User: An isoleucine sits on a target helix, flanked by glycine on one side and arginines on the other. How does a binder fit that site? The target is a JAB domain-containing protein from a Gemmatimonadales bacterium.

Target sequence: MTRAAVLGVALLALGASRAPRAFRFEPDAQAELRRLWVASSEAKTERVACLTGDIRGDTVRVTRILPLTGWADSLTASARQSLDTCAPPRWQGTVHTHVALRDGTRPYSRFSGADRGVNRIWWRRWKVDGVFCVLFSATDAYCEIDGPRGLAIFPRSTY

Starting minibinder, 63 residues: NREEEKQEYIEFAFEHAEYAKKHNSKAAVEFVEEFLEVFREEFKGEENVEDIYEYVLKLLKEI

Modelled complex:
């Protein structure tokens, strides 16, 4: 809180770099995300996609996604593919799914440490703010904007 | 919590180092090296961070 509040105050003091206040998915992205969730849920495996949108205003808008084809069971291959494929300027970040396991374990509704680490590789590599989401239900996503300007968290964004 | 998050980073690093070794993959080695730098920076000053960093790098060099 205190350190994040200090960083947020510094960004707001500049005015032009104010943190976004809202986050939404546009209709095309919503439809694409719903298909991604269904595919992931039916397969009981994580799925990954690139995402793009507009992060310049007070509202971050996700406009499209591109599911990564050829996704393998290997976590390493999926993470590496997303870093290479989901690059700016065409893409602004990534989204993946946290579906329920066969044993009924509830979906994890935030980034794991591993997820957070991969997101940070992305923006350290490209040196721009990225948009990173994880779908944790058929209707909701956890999203972060992370990058040189700092971190903004949207813990529940409906798609 | 912070300690749980740290363990998740550690597990991820070992899993991907094992993958890189199993597949003799230079691309996977580079990925793990990048991840280790993020890990070291994120948990700077905490217990065993440098030890884990060095150990995983040693495993990667055996590839």
């Amino acid at each position: 809180m205190t350190r994040a509040a200090v960083l947020g105050v510094a960004l707001l003091a500049l005015g032009a770099s104010r943190a976004p206040r809202a986050f939404r998915f546009e209709p095309d992205a919503q439809a694409e995300l719903r298909r991604l969730w269904v595919a992931s849920s039916e397969a009981k495996t994580e799925r990954v996609a690139c995402l793009t949108g507009d992060i310049r205003g007070d509202t971050v808008r996700v406009t499209r996604i591109l599911p990564l084809t050829g996704w393998a069971d290997s976590l390493t291959a999926s993470a590496r593919q997303s870093l290479d494929t989901c690059a700016p300027p065409r893409w602004q970040g990534t989204v993946h799914t946290h579906v329920a396991l066969r044993d009924g374990t509830r979906p994890y509704s935030r980034f794991s440490g591993a997820d957070r680490g991969v997101n940070r590789i992305w923006w350290r590599r490209w040196k721009v703010d990225g948009v990173f989401c994880v779908l944790f239900s058929a209707t909701d996503a956890y999203c972060e904007i992370d990058g040189p300007r700092g971190l903004a968290i949207f813990p529940r964004s409906t798609y | 919590n912070r300690e749980e998050e740290k363990q998740e980073y550690i597990e991820f690093a070992f899993e991907h180092a094992e993958y890189a070794k199993k597949h003799n993959s230079k691309a996977a080695v580079e990925f793990v090296e990048e991840f280790l730098e993020v890990f070291r920076e994120e948990f700077k000053g905490e217990e065993n961070v440098e030890d884990i960093y060095e150990y995983v790098l040693k495993l990667l060099k055996e590839i």

Expert: The structures and binding effects here are all computed, with no experiment to confirm them. That residue, Ile121, meets Phe31, Glu34, Phe35 and Val38 on the binder's second helix. The binder's first helix runs across target Gly113 toward Thr76.

User: The first step puts methionine in place of binder Glu5 and aspartate in place of Glu34. Glu5 touches target Gly113 and pairs with Arg116; Glu34 touches Ile121 and pairs with Arg125.

Expert: Predicted binding is reduced, so the start remains the working design. The variant has no reliable placement. Both salt bridges may suffer, but the edits cannot be judged separately.

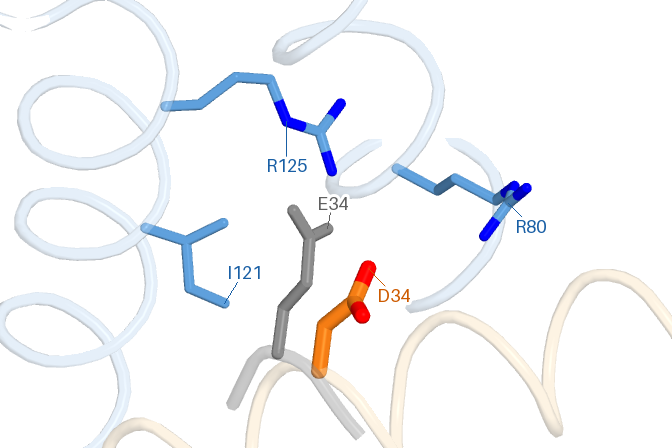
Aspartate (orange) in place of Glu34 (gray), with target Arg80, Ile121 and Arg125 in blue. The close-ups each come from a single predicted structure, whose polar contacts are dashed; a bond that most other predictions lack is treated as absent in the text.

User: What about isoleucine in place of binder Glu8, which rests against target Ser112 and hydrogen-bonds to the Gly113 backbone?

Expert: The predicted effect is strongly negative, and the binding position becomes uncertain. Isoleucine's side chain cannot hydrogen-bond, so a polar anchor is probably lost.

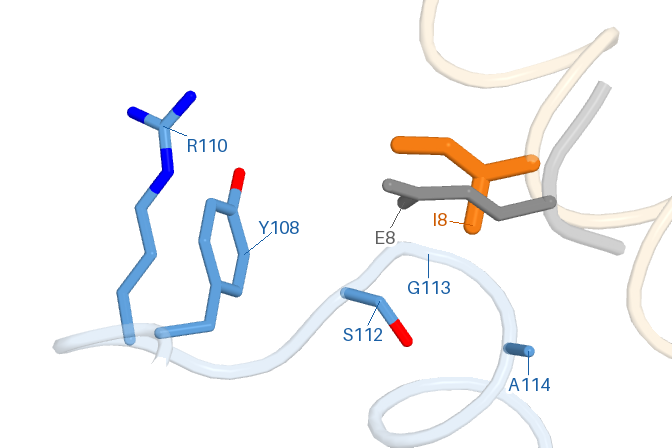
Isoleucine in place of Glu8, near target Ser112, Gly113 and Ala114.

User: And tryptophan in place of Glu4, on the binder's first helix, which only grazes target Tyr108?

Expert: It is far inferior by the score, with no dependable model of the complex. So faint an original contact explains little, though the large ring may crowd this edge.

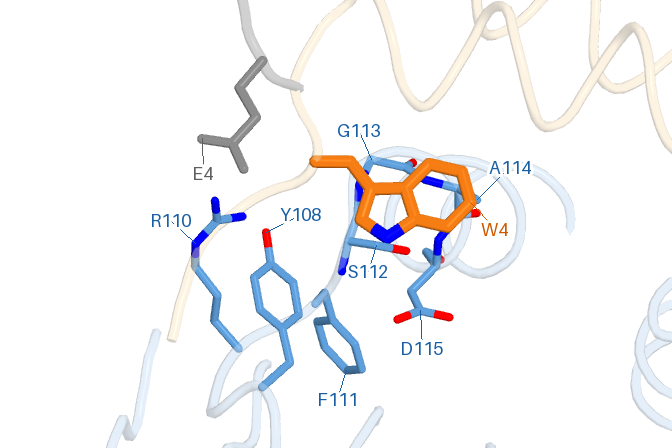
Tryptophan in place of Glu4, overlaid on the earlier design's pose near target Tyr108, Arg110 and Ser112.

User: Next is phenylalanine in place of binder Tyr19, which lies against target Ser74 and Thr76.

Expert: Predicted binding is essentially unchanged, and tyrosine stays. Phenylalanine meets the same two residues, suggesting that the hydroxyl adds little to the ring's contact.

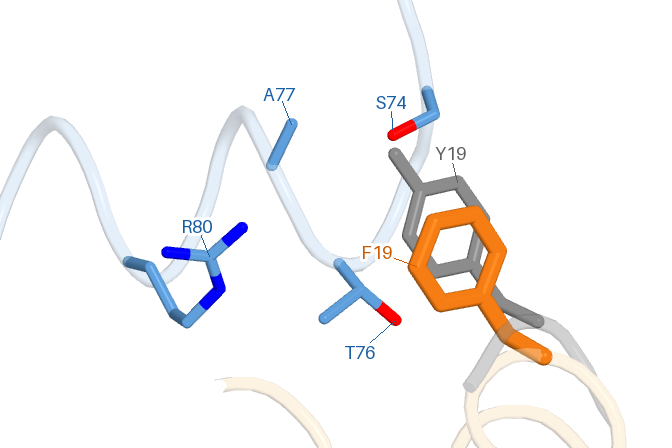
Phenylalanine in place of Tyr19, beside target Ser74, Thr76 and Ala77.

User: How does asparagine fare in place of binder Glu34, the partner of target Ile121 and Arg125?

Expert: Predicted binding is greatly reduced, and the new contacts are uncertain. Shorter and neutral, asparagine cannot form the salt bridge, which is the likely cost.

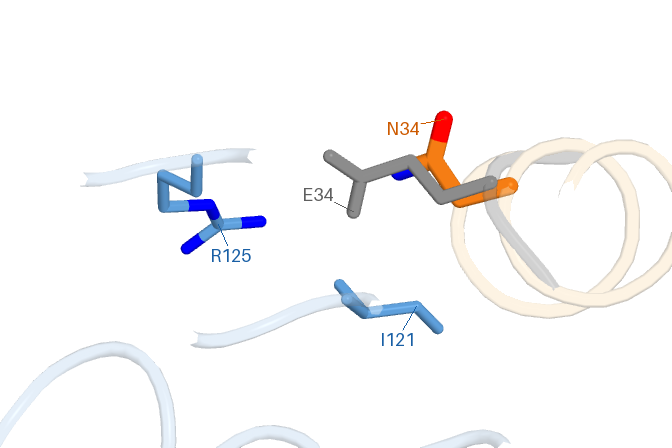
Asparagine in place of Glu34, with target Ile121 and Arg125.

User: And tyrosine in place of that same Glu34, facing those same residues?

Expert: This too is far inferior by the score, without a trustworthy placement. A ring could cover target Ile121, but apparently that does not make up for the missing charge.

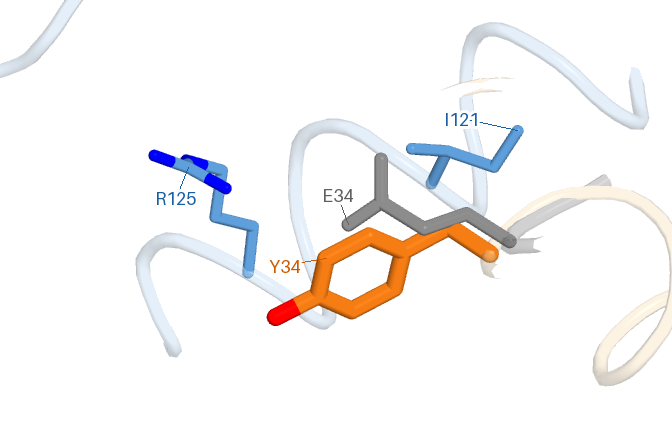
Tyrosine in place of Glu34, with target Ile121 and Arg125.

User: Binder Tyr9 lies over target Gly113 and Gly117. What does histidine do in its place?

Expert: The predicted effect is negative, and no clear binding arrangement emerges. Glycines leave the helix backbone exposed, and the smaller ring may cover it less well.

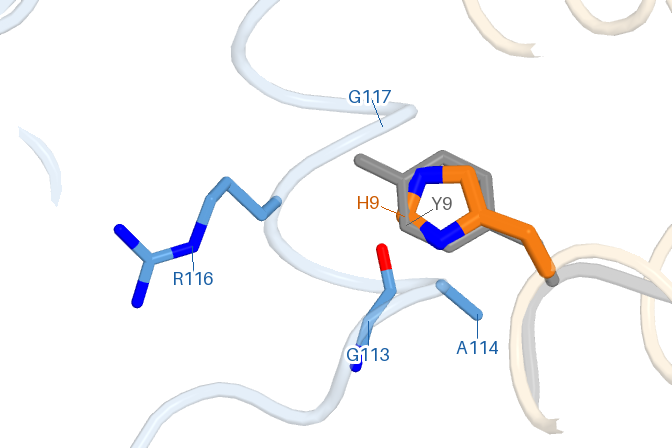
Histidine in place of Tyr9, near target Gly113, Arg116 and Gly117.

User: This step combines leucine in place of binder Glu8 with aspartate in place of Tyr19. The originals meet target Ser112 and Gly113, and Ser74 and Thr76, respectively.

Expert: Predicted binding is reduced, with the geometry left in doubt. Losing the backbone hydrogen bond, the ring's packing or both could be responsible.

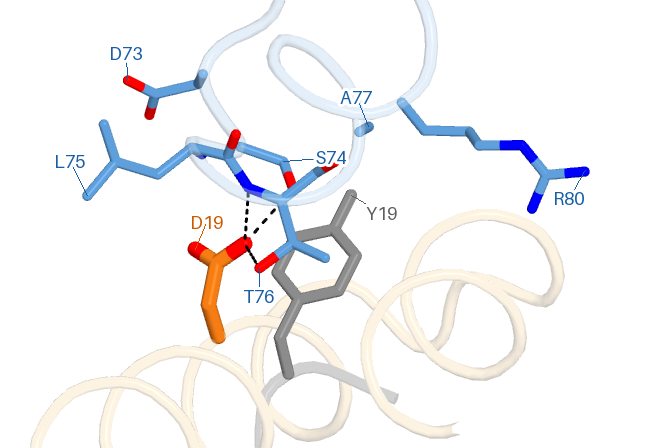
Aspartate in place of Tyr19, near target Asp73, Ser74 and Thr76.

User: Now take aspartate in place of binder Glu5, which pairs with target Arg116, and glutamine in place of Phe35, which covers target Ala114, Gly117 and Ile121.

Expert: The pair is far inferior by the score and cannot be placed reliably. A polar amide probably suits that nonpolar patch poorly, though the shortened acid may contribute.

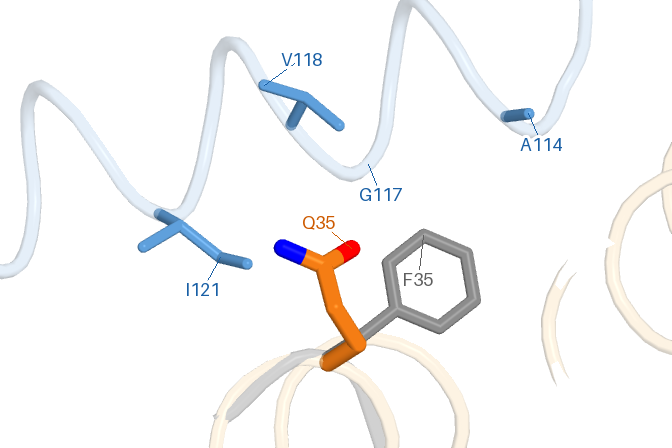
Glutamine in place of Phe35, overlaid on the earlier design's pose with target Ala114, Gly117, Val118 and Ile121.

User: What of tryptophan in place of binder Phe12, which nestles among target Leu75, Ala114 and Val118?

Expert: Its predicted effect is negative. The contacts are unresolved, but the double ring may be too bulky for this hydrophobic spot.

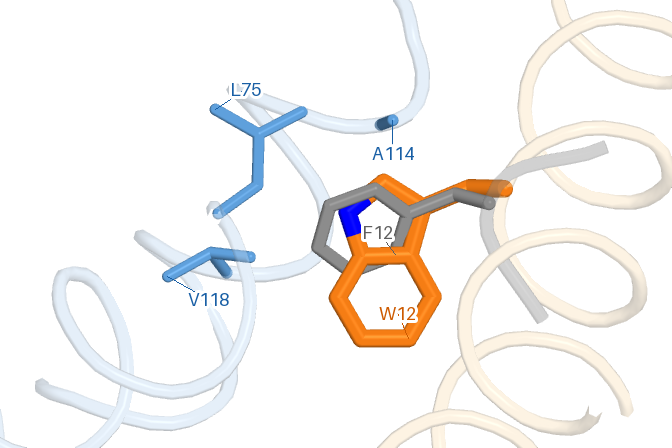
Tryptophan in place of Phe12, with target Leu75, Ala114 and Val118.

User: And glutamine in place of binder Glu4, the residue grazing target Tyr108?

Expert: Predicted binding is improved, and this becomes the working design. Gln4 makes no lasting target contact, while binder Phe31 gains one with target Thr76. Removing a charge may subtly shift the binder, but the contacts offer no clear explanation.

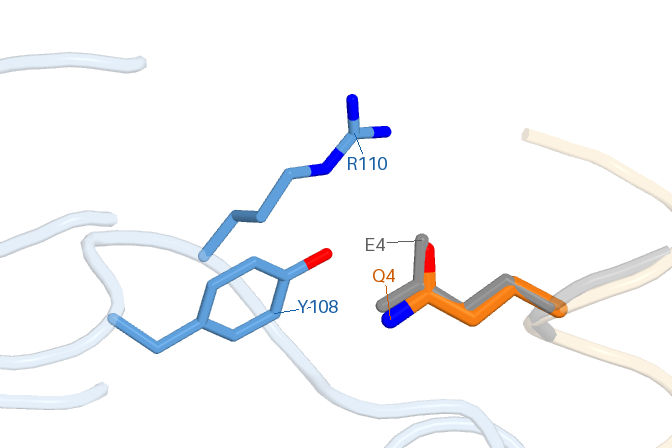
Glutamine in place of Glu4, near target Tyr108 and Arg110.

User: In this working design, Glu5 only brushes target Gly113 and Arg116. What happens with serine in its place?

Expert: The predicted effect is strongly negative, leaving no well-defined complex. Even with little direct contact, a long acid may supply useful attraction to the arginine.

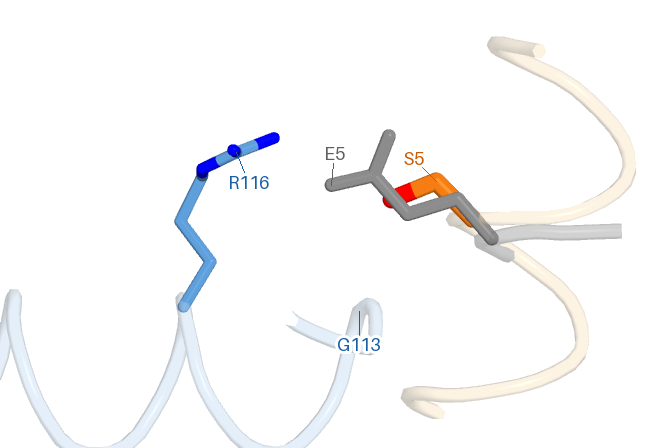
Serine in place of Glu5, with target Gly113 and Arg116.

User: Next comes tryptophan in place of binder Phe31, which contacts target Thr76, Ala79, Arg80 and Leu83.

Expert: Predicted binding is sharply reduced, and the binder's position is unclear. The larger ring probably overfills the space that phenylalanine occupies.

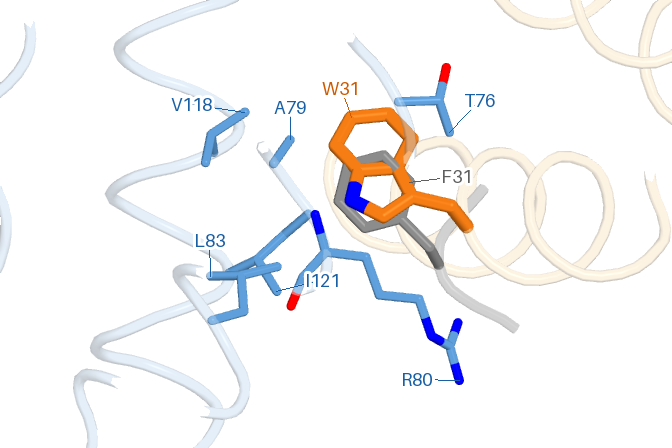
Tryptophan in place of Phe31, among target Thr76, Ala79, Arg80 and Leu83.

User: How about aspartate in place of binder Glu5 on its own, beside target Gly113 and Arg116?

Expert: It is inferior by the score. Asp5 touches Gly113 and forms a salt bridge with target Arg110. Charge alone seems insufficient, and glutamate's longer reach toward Arg116 may matter.

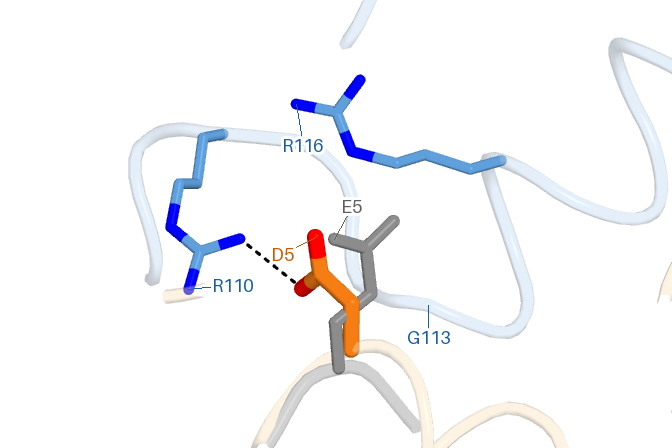
Aspartate in place of Glu5, with target Arg110, Gly113 and Arg116.

User: And valine in place of binder Phe12, currently against target Ala114 and Val118?

Expert: Predicted binding is greatly reduced, with no dependable placement. Valine is probably too short, and it is also less suited to helices. Together with the tryptophan result, this suggests a narrow size preference.

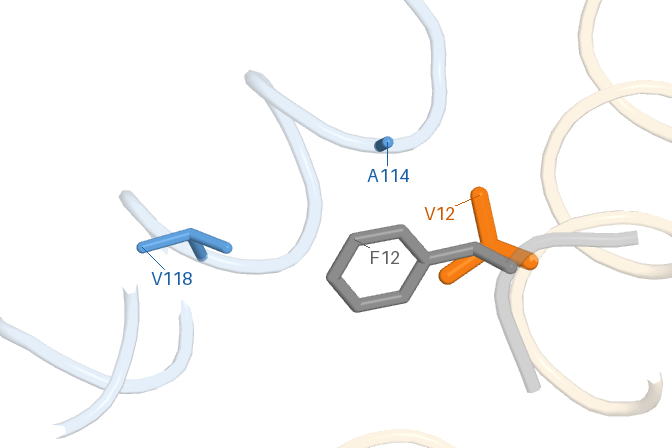
Valine in place of Phe12, with target Ala114 and Val118.

User: This step puts arginine in place of binder Tyr9, over target Gly113 and Gly117, and threonine in place of Ala28, which skims target Thr76 and Arg80.

Expert: The predicted effect is positive, and both edits join the working design. Arg9 still covers the glycines and adds a hydrogen bond to the Gly113 backbone, while Thr28 rests against Thr76. Binder Glu8 loses its contact with target Ser112. The new bond or the closer packing may help, but neither edit can take sole credit.

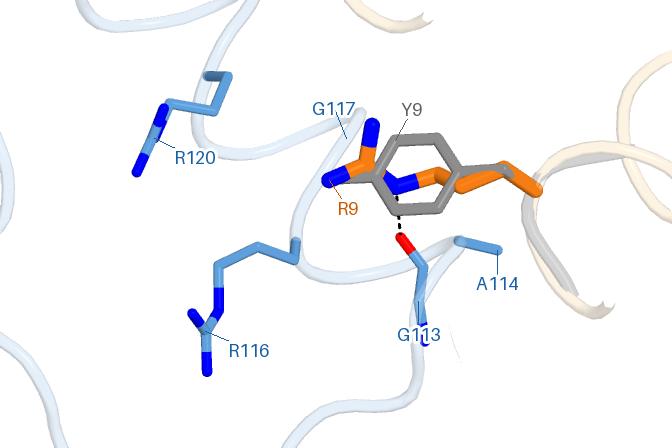
Arginine in place of Tyr9, near target Gly113, Arg116 and Gly117.

User: What about serine in place of binder Glu34, which touches target Ile121 and pairs with Arg125?

Expert: It is far inferior by the score. Ser34 still touches Ile121, and binder Phe31 gains target Val118, but the salt bridge is gone. Every replacement tried here is consistent with a need for both glutamate's charge and its length.

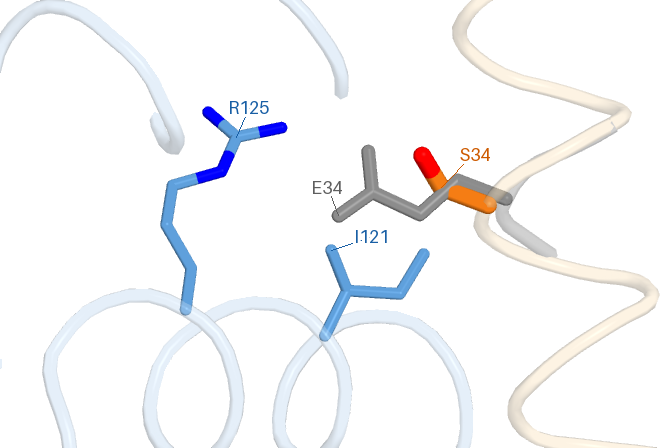
Serine in place of Glu34, with target Ile121 and Arg125.

User: And alanine in place of binder Phe31, now against target Ala79, Arg80 and Leu83?

Expert: The predicted effect is strongly negative, and the complex is poorly defined. A methyl group probably leaves empty the space that tryptophan seems to overfill.

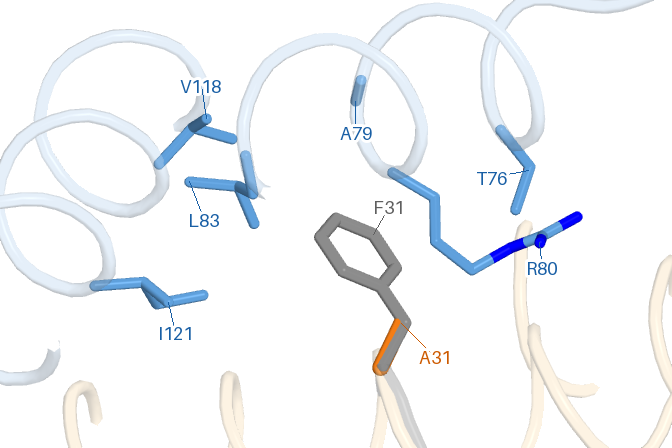
Alanine in place of Phe31, overlaid on the earlier design's pose near target Ala79, Arg80 and Leu83.

User: How does serine fare in place of binder His16, which touches and hydrogen-bonds to target Thr76?

Expert: Predicted binding is greatly improved, and the edit is kept. Ser16 preserves both interactions. Binder Arg9, Phe12 and Tyr19 gain contacts with target Arg116, Thr76 and Ala77, respectively, so the smaller side chain may let the first helix settle closer.

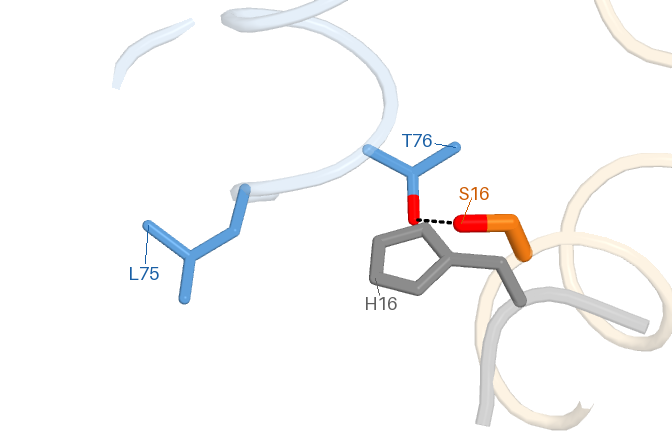
Serine in place of His16, with target Leu75 and Thr76.

User: Which design is best overall?

Expert: The one carrying Gln4, Arg9, Ser16 and Thr28. It is far superior to the start by the score, and its interface is predicted with confidence.

Final sequence: NREQEKQERIEFAFESAEYAKKHNSKATVEFVEEFLEVFREEFKGEENVEDIYEYVLKLLKEI

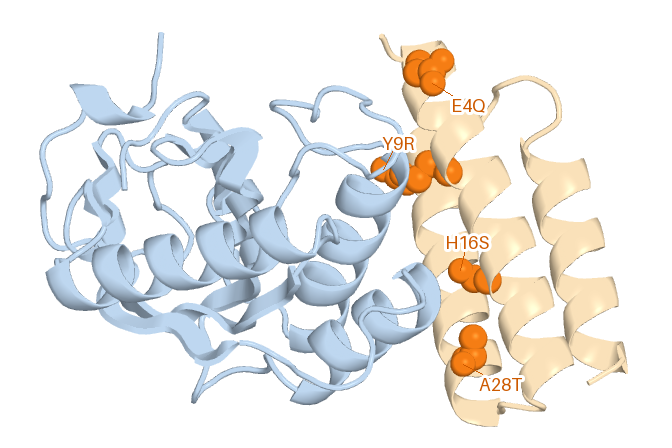
The whole final complex, with the target pale blue, the binder pale orange and side chains that differ from the start as orange spheres.

User: So what does this target want from a binder?

Expert: The predictions favor a nonpolar center of binder phenylalanines: Phe12 against target Leu75 and Ala114, Phe31 between Leu83 and Ile121, and Phe35 over Gly117 and Val118, though Phe35 is changed only in a paired edit.

Around it they favor full-length glutamates, with binder Glu5 reaching target Arg116, Glu8 the Gly113 backbone and Glu34 Arg125. Binder Glu41 and Glu42 also pair with target Arg124 and Arg120, but no step probes them.

Facing target Thr76, they favor a small hydrogen-bonding residue at binder position 16 and accept either tyrosine or phenylalanine at 19. Binder Arg9 and Thr28 are favored together, and glutamine is preferred at position 4. They argue against tryptophan at 4, 12 or 31, small side chains at 12 or 31, and shortening or neutralizing the glutamates at 5 and 34 or making position 8 hydrophobic.